# Notebook: an antibody Fv against a clostridial BRCT domain

The target was a BRCT domain-containing protein from Clostridium sardiniense, possibly one domain of it. Residues are numbered sequentially along each chain.

Target sequence: MENNICKNIFDGKVIVFTGTMRESISKMREIAVNYGAKTPKAVSTRTNLVVVGKNPGKKLTKARELRIDVISEDEFWEKLSL

Starting Fv, heavy then light chain: VH: QVQLQQSGPELVRPGASVKMSCKASGYRLIVVLIHWVKQRPGQALEWIGMIIYFSGSTTLNQKFRGKATLNVDKSSNTAYMQLSSLTSEDSAVYYCARLLPKRGYWGQGTTLTVSS VL: DIQMTQSPASLSASVGETVTITCRASENIGDYLTWYQQKQGKSPQLLVYNAKNLAEGVPSRFSGSGSGTQFSLKINSLQPEDFGGYFCQHDKYFSWTFGGGTKLEVK

Structure prediction before any mutation:
Amino acid sequence: MENNICKNIFDGKVIVFTGTMRESISKMREIAVNYGAKTPKAVSTRTNLVVVGKNPGKKLTKARELRIDVISEDEFWEKLSL
Amino acid sequence: QVQLQQSGPELVRPGASVKMSCKASGYRLIVVLIHWVKQRPGQALEWIGMIIYFSGSTTLNQKFRGKATLNVDKSSNTAYMQLSSLTSEDSAVYYCARLLPKRGYWGQGTTLTVSS
Amino acid sequence: DIQMTQSPASLSASVGETVTITCRASENIGDYLTWYQQKQGKSPQLLVYNAKNLAEGVPSRFSGSGSGTQFSLKINSLQPEDFGGYFCQHDKYFSWTFGGGTKLEVK
Repeated sequence: MENNICKNIFDGKVIVFTGTMRESISKMREIAVNYGAKTPKAVSTRTNLVVVGKNPGKKLTKARELRIDVISEDEFWEKLSL
Repeated sequence: QVQLQQSGPELVRPGASVKMSCKASGYRLIVVLIHWVKQRPGQALEWIGMIIYFSGSTTLNQKFRGKATLNVDKSSNTAYMQLSSLTSEDSAVYYCARLLPKRGYWGQGTTLTVSS
Repeated sequence: DIQMTQSPASLSASVGETVTITCRASENIGDYLTWYQQKQGKSPQLLVYNAKNLAEGVPSRFSGSGSGTQFSLKINSLQPEDFGGYFCQHDKYFSWTFGGGTKLEVK
């Protein structure tokens, strides 16, 4: 079986990025969209995942209030390395 | 694990172009982006640019604009780099690479010799 | 553009010695600094990521330190297999900048 790039990893997911990362958040969103995500700026009840860099602020607080899964910048890249 | 297999050595004349490949393989492969790096004998590593596999979007080091062109073939999981208008300054080993938080994946290198 | 200045360019040491290699960034890069080892004729091998974290399989005699603009790689009690090339790198996902390298040679 030939190994293929998995392009559906975030299909159906709503992902919010927040905080300071080693690259711009707009670039991080571009990657997530390429793999099926929607990437709104605000956290809502539709959000499935919040990816946090340094000093994430209010978006992290809201994610925790809504019991949304939270992962680090590095964990986001690790999901893309399976 | 992810493996990056690069195409074989090239011997070319000045003024020509060359196209080299970097094939990604591995169990449940997810390759987001591939970087390309130049290393002349005894010298430091030089970043050429990168390409995002899914979109084909590239970022090039300004030094290599007009020299290097990056492409990807998603159906074969293969990234390509073309170098144009070759001179002796282009003689080097060229690596493709992918960096993950805990692991770095580098191809074995492609040696390019530009000779009259 | 960010510049990475690595020193020393070459270093002679004996097995069992402790050595330190440094890397200076031209501006604050947080902890986004990577160290590699490169043996002659081989591809680079990842040693340290995010300035301080050892990569998988890297012996504990290696350690990385620093943040901002000043970074160090320390190798305690050198082993014969530690001689070779060392590079620092600023990894910004979509662009890379390398230091000039350090050749670590047996005295």

Every structure and effect described here was computed, not measured; the effects are likely, but remain unverified.

## Heavy-chain CDR-H3

The first variant carried one mutation, heavy-chain L100P. In the starting design, the first reference, L100 sat in CDR-H3 and packed against target S81. The L100P variant is thought to leave this binder about as able to bind the target. P100 still lay against S81, which may be why little changed, although heavy-chain R98 lost its hydrogen bond to the backbone of target L80. The reference stayed as it was.

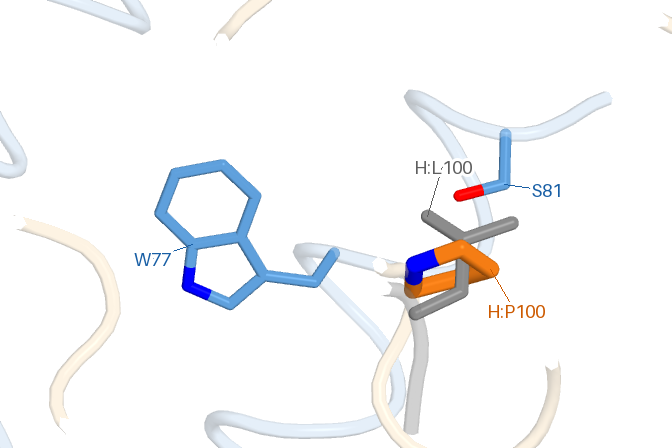
Heavy-chain L100P near target W77 and S81, with the old side chain in gray, the new one in orange and the target's residues in blue. Each close-up shows one of several predicted models, with close polar atoms joined by dashes; some don't hold up in repeat predictions, and the text doesn't count them.

## Light-chain CDR-L1 and its surroundings

The next variant was light-chain G30Y. G30, in CDR-L1, had no steady contact with the target. The binder with G30Y should bind the target more avidly than the reference. In the predicted complex, Y30 packed against target T20 and K54. The likely gain is surface: glycine has no side chain to offer, while tyrosine brings a broad aromatic ring. G30Y was carried forward.

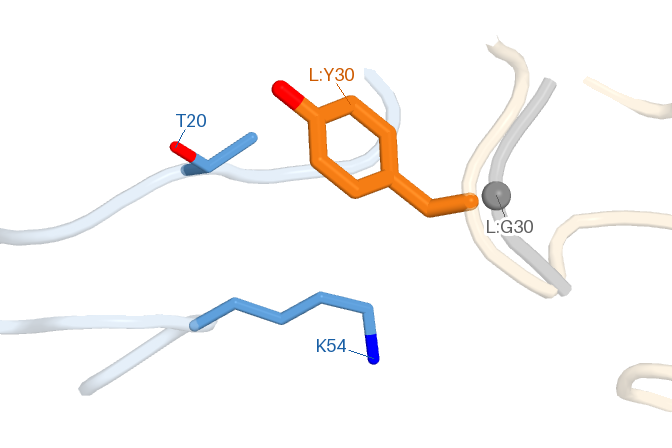
Light-chain G30Y near target T20 and K54.

Three mutations then came together: heavy-chain L29F and Y53W, and light-chain Y32W. Heavy-chain L29 had only grazed target N4, I5 and L82, and heavy-chain Y53 had packed on I5. Light-chain Y32 had packed on M21, R22 and K54. If we introduce all three, what we will see, according to the model, is tighter binding. Light-chain W32 kept its neighbors and added T20, whereas heavy-chain W53 had no steady contact. The pose also shifted, and heavy-chain S55 now hydrogen-bonded to target E30. Tryptophan's larger aromatic surface at light-chain 32 may have helped, but the three effects cannot be separated. All three became part of the reference.

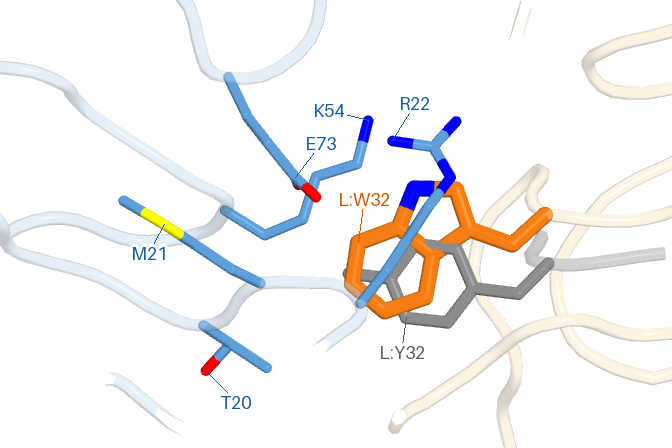
Light-chain Y32W near target T20, M21, R22, K54 and E73.

Light-chain D31L was tried alone. D31 had formed a salt bridge with target K54. In the D31L variant, predicted recognition of the target was much poorer. L31 made no steady contact, and nearby light-chain W32 no longer packed on K54. Leucine carries no charge to pair with the lysine, which probably accounts for much of the loss. D31 was kept.

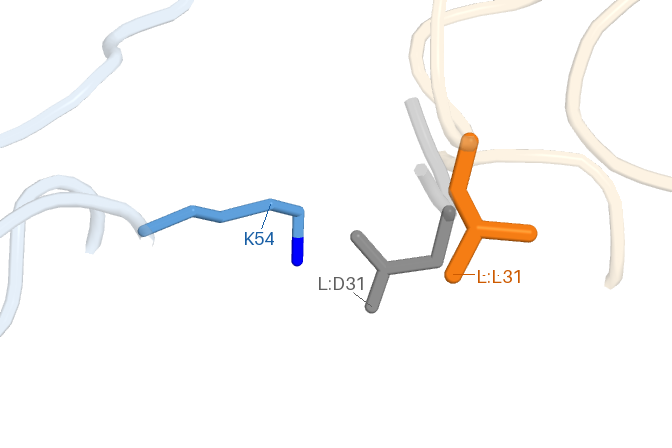
Light-chain D31L near target K54.

## Heavy-chain CDR-H1 and CDR-H2

The next variant combined heavy-chain R28N and F54V with light-chain Y93N and S95T. R28 had brushed target C6 and L82, F54 had packed on N34, and light-chain Y93 had shared a backbone-to-backbone hydrogen bond with R22. Light-chain S95 had no steady contact. This variant is thought to leave the binder less able to bind the target. V54 still packed on N34 and reached Y35, and N93 kept its backbone bond. Elsewhere, heavy-chain L100 lost its packing on target W77. These contacts do not clearly explain the drop, and no single mutation can be blamed. The reference did not change.

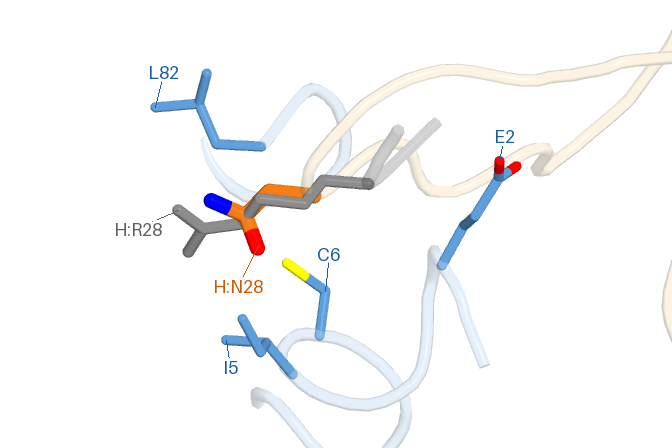
Heavy-chain R28N near target E2, I5, C6 and L82.

Heavy-chain S57L followed, by itself. S57, in CDR-H2, had hydrogen-bonded to target E30. The binder with S57L should bind the target less avidly than the reference. L57 only skimmed K27 and E30. New contacts appeared elsewhere, including a hydrogen bond from heavy-chain T59 to K27, but they evidently did not compensate. A plausible reason is that leucine's greasy side chain cannot hydrogen-bond to the charged glutamate. S57 stayed.

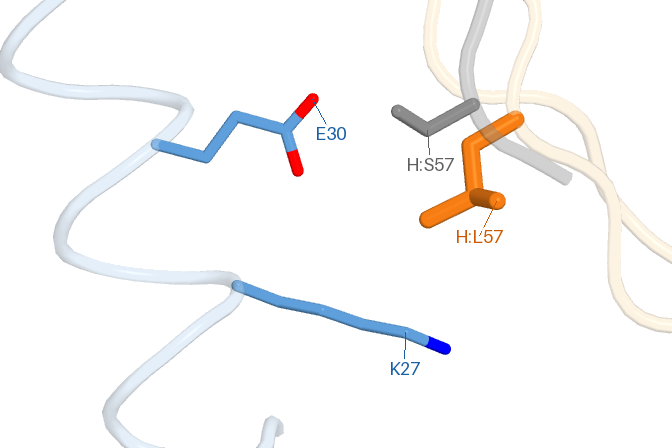
Heavy-chain S57L near target K27 and E30.

Four mutations came next: heavy-chain R28N, I30N and F54P, with light-chain F94Q. R28 still only brushed C6 and L82. Heavy-chain I30 had packed on target C6 and Y35, and F54 on N34. Light-chain F94 had packed on R22, E23 and W77, with a backbone-to-backbone hydrogen bond to R22. If we introduce these four, what we will see is a predicted gain, with tighter binding. N30 stayed against Y35, and its side chain hydrogen-bonded to the backbone of L80. P54 still packed on N34, while light-chain Q94 merely grazed R22. The new polar contact at heavy-chain 30 is one possible source of the gain, though the variant does not isolate it. All four mutations were carried forward.

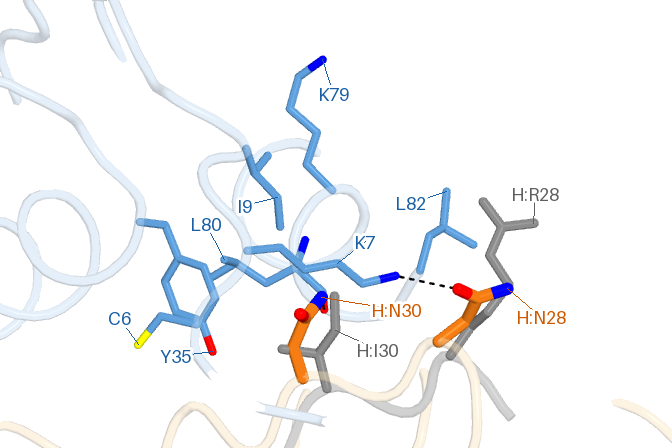
Heavy-chain I30N and R28N near target C6, K7, I9, Y35, K79, L80 and L82.

## Proline 54, leucine 100 and light-chain tyrosine 93

This variant joined heavy-chain P54V and L100P to light-chain Y93N. P54 had packed on target N34, and L100 on W77, L80 and S81. Light-chain Y93 had packed on T20, R22 and E23 besides its backbone bond to R22. In the triple variant, recognition of the target was predicted to be poorer. V54 touched N34 and Y35, but P100 only grazed S81, and N93 kept nothing but the backbone bond. Lost packing from the smaller side chains at heavy-chain 100 and light-chain 93 is a reasonable suspect, with the blame still shared. The reference was retained.

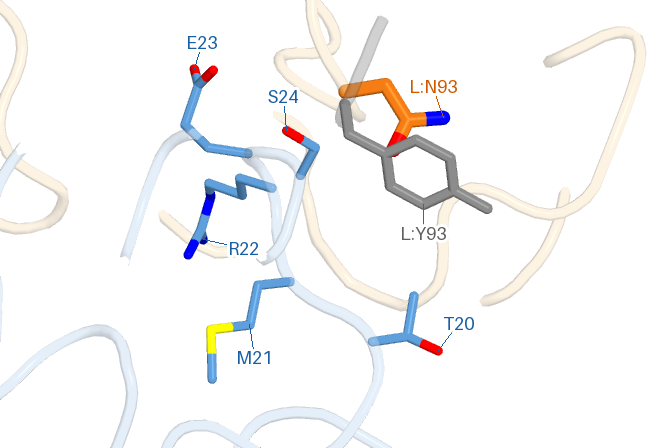
Light-chain Y93N near target T20, M21, R22, E23 and S24.

## Light-chain D31 and N50, with CDR-H1

Heavy-chain L33F and G56V were combined with light-chain D31Y and N50H. L33 had grazed target I31, and G56 had grazed E30. Light-chain D31 had held its salt bridge with K54, while N50 had hydrogen-bonded to R22 and D74. This variant is thought to leave the binder far less able to bind the target. F33 packed on W77, but V56 had no steady contact, Y31 barely met K54, and H50 kept only its bond to R22. The pose shifted as well. Losing the negative charge opposite K54 probably contributed, as tyrosine cannot replace it. None of the four was kept.

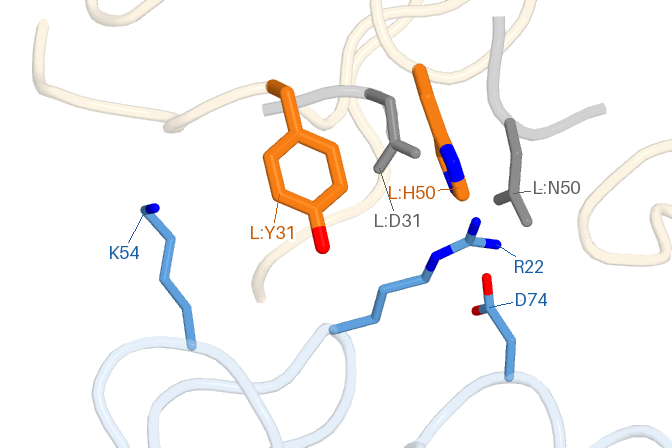
Light-chain N50H and D31Y near target R22, K54 and D74.

Heavy-chain Y27D, N28L and F29I were then paired with light-chain N50R. Y27 had grazed target E2, N28 had grazed E2 and L82, and F29 had no steady contact. Light-chain N50 again started with hydrogen bonds to R22 and D74. The binder with these mutations should bind the target far less avidly than the reference. R50 gained a salt bridge with D74 but lost the bond to R22, and heavy-chain N30 lost its contacts with Y35 and L80. A second positive charge near R22 may have been unfavorable, though four mutations share the result. The reference remained in place.

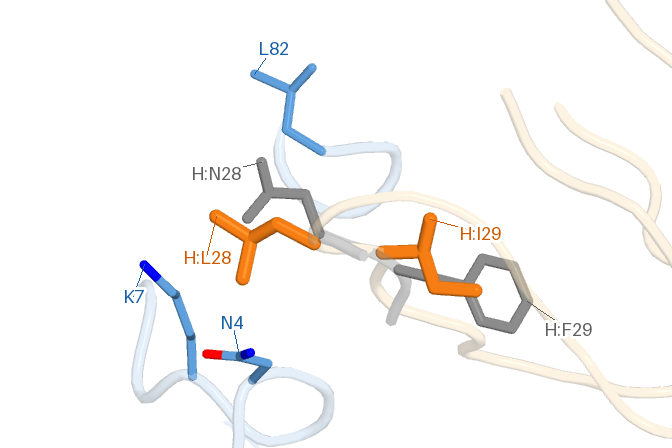
Heavy-chain F29I and N28L near target N4, K7 and L82.

## The CDR-H2 loop beside E30

Heavy-chain G56E was a single mutation at a glycine that had only grazed target E30. If we introduce G56E, what we will see, by prediction, is looser binding. E56 made no steady contact. Heavy-chain V32 lost its packing on I31 and Y35, and M50 its packing on K27, despite a new salt bridge between heavy-chain R103 and E78. Repulsion between the added glutamate and E30 is a likely factor. G56 was kept.

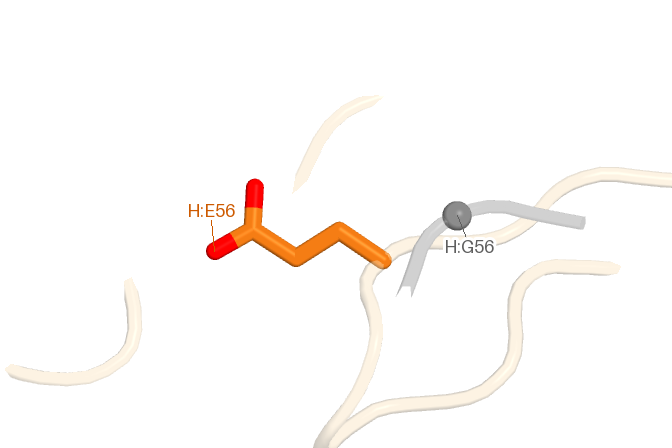
Heavy-chain G56E, with no target residue close enough to be drawn.

Heavy-chain G26H, S57R and T59Q were introduced together. G26 had no steady contact, S57 had hydrogen-bonded to target E30, and T59 to K27. In this variant, predicted recognition of the target was much poorer. R57 formed a salt bridge with E30 but also came near the like-charged K27; Q59 only grazed K27, and H26 touched nothing steadily. The positive charge beside K27 may have offset the new salt bridge. The three mutations were dropped.

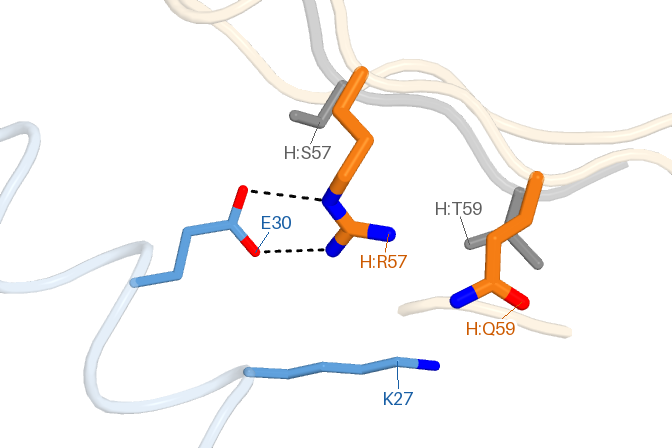
Heavy-chain S57R and T59Q near target K27 and E30, with the old binder laid onto the new pose.

Heavy-chain P54E and S55I came with light-chain Y30D. P54 had packed on target N34; S55 had hydrogen-bonded to E30 and N34 and packed on E30; light-chain Y30 had packed on K54. This variant is thought to leave the binder far less able to bind the target. E54 still packed on N34 and D30 on K54, but I55 offered only packing, on E30 and I31, as the pose shifted. Isoleucine's inability to replace serine's hydrogen bonds may explain part of the fall. The reference was unchanged.

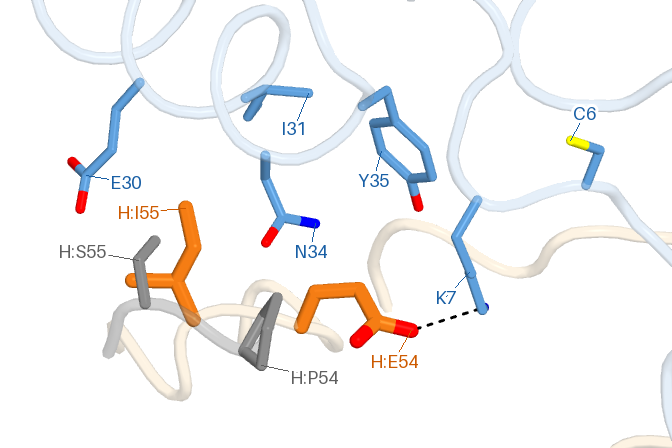
Heavy-chain S55I and P54E near target C6, K7, E30, I31, N34 and Y35.

Next came heavy-chain Y27D, F29W and S57N. Y27 had grazed target E2, F29 had no steady contact, and S57 had hydrogen-bonded to E30. The binder with this trio should bind the target less avidly than the reference. N57 preserved the bond to E30 and W29 packed on N4, but D27 had no steady contact. Placing a negative charge near E2 may have hurt, although the trio leaves this unproven. None was adopted.

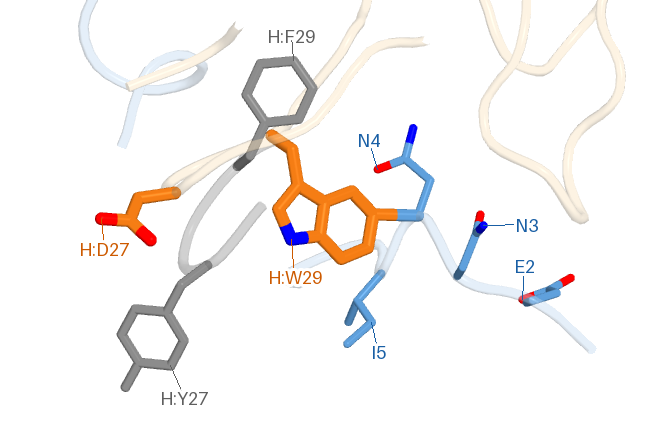
Heavy-chain F29W and Y27D near target E2, N3, N4 and I5.

## Lysines in CDR-H2 and arginine in CDR-L1

Heavy-chain W53K and S57K were joined by light-chain W32R. W53 had made a backbone hydrogen bond to target N34, and S57 a hydrogen bond to E30. Light-chain W32 had packed on T20, M21, R22 and K54. If we introduce all three, what we will see is, by prediction, far looser binding. The model could not place this variant dependably, so its new contacts cannot be described. Judging from the earlier pose, R32 would put a positive charge close to R22 and K54, a probable handicap. The reference stood.

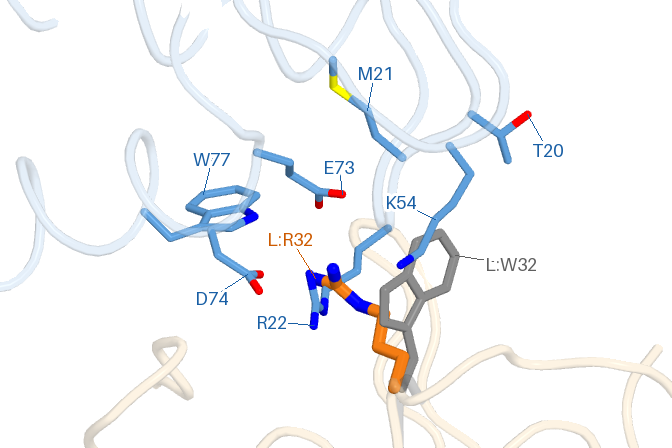
Light-chain W32R near target T20, M21, R22, K54, E73, D74 and W77, with the variant laid onto the earlier design's pose.

## The final reference

The best design overall carried heavy-chain R28N, L29F, I30N, Y53W and F54P, and light-chain G30Y, Y32W and F94Q. It was predicted to bind far better than the starting Fv.

Final Fv, heavy then light chain: VH: QVQLQQSGPELVRPGASVKMSCKASGYNFNVVLIHWVKQRPGQALEWIGMIIWPSGSTTLNQKFRGKATLNVDKSSNTAYMQLSSLTSEDSAVYYCARLLPKRGYWGQGTTLTVSS VL: DIQMTQSPASLSASVGETVTITCRASENIYDWLTWYQQKQGKSPQLLVYNAKNLAEGVPSRFSGSGSGTQFSLKINSLQPEDFGGYFCQHDKYQSWTFGGGTKLEVK

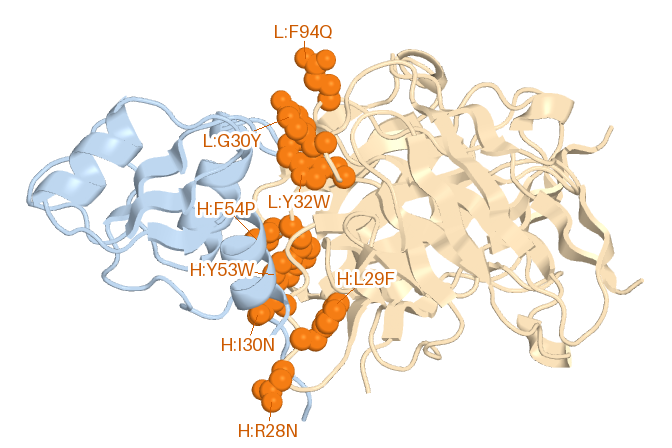
The whole final complex, with the target in pale blue, the binder in pale orange and the side chains that differ from the start as orange spheres.

## What this target wants from a binder

The predictions favor a light chain that meets K54 with both charge and aromatic surface. D31 is the clearest requirement: leucine alone was costly there, and tyrosine appeared in another poor variant. Tyrosine at light-chain 30 helped on its own. Tryptophan at 32 arrived in a favorable group, while arginine there belonged to a poor one. Asparagine at light-chain 50, bonded to R22 and D74, also seems worth keeping, though its replacements were never tested alone.

On the heavy chain, the region facing K27 and E30 favors small, polar side chains. S57 should not become leucine; asparagine, arginine and lysine there all came in losing groups, even when a contact with E30 survived. S55 looks similarly useful, on less certain evidence. G56 is best left without a glutamate. Asparagine at heavy-chain 30, bonded to the backbone of L80, and proline at 54 came with a gain, but neither was isolated. L100 tolerated proline in the starting design, yet its wider packing in the final one argues for keeping leucine.

The main things to avoid are losing the negative charge opposite K54, adding positive charge near R22, K27 or K54, and adding negative charge beside E30. A new salt bridge did not guarantee a better prediction: those formed by heavy-chain R57 and light-chain R50 both came in variants that fared much worse.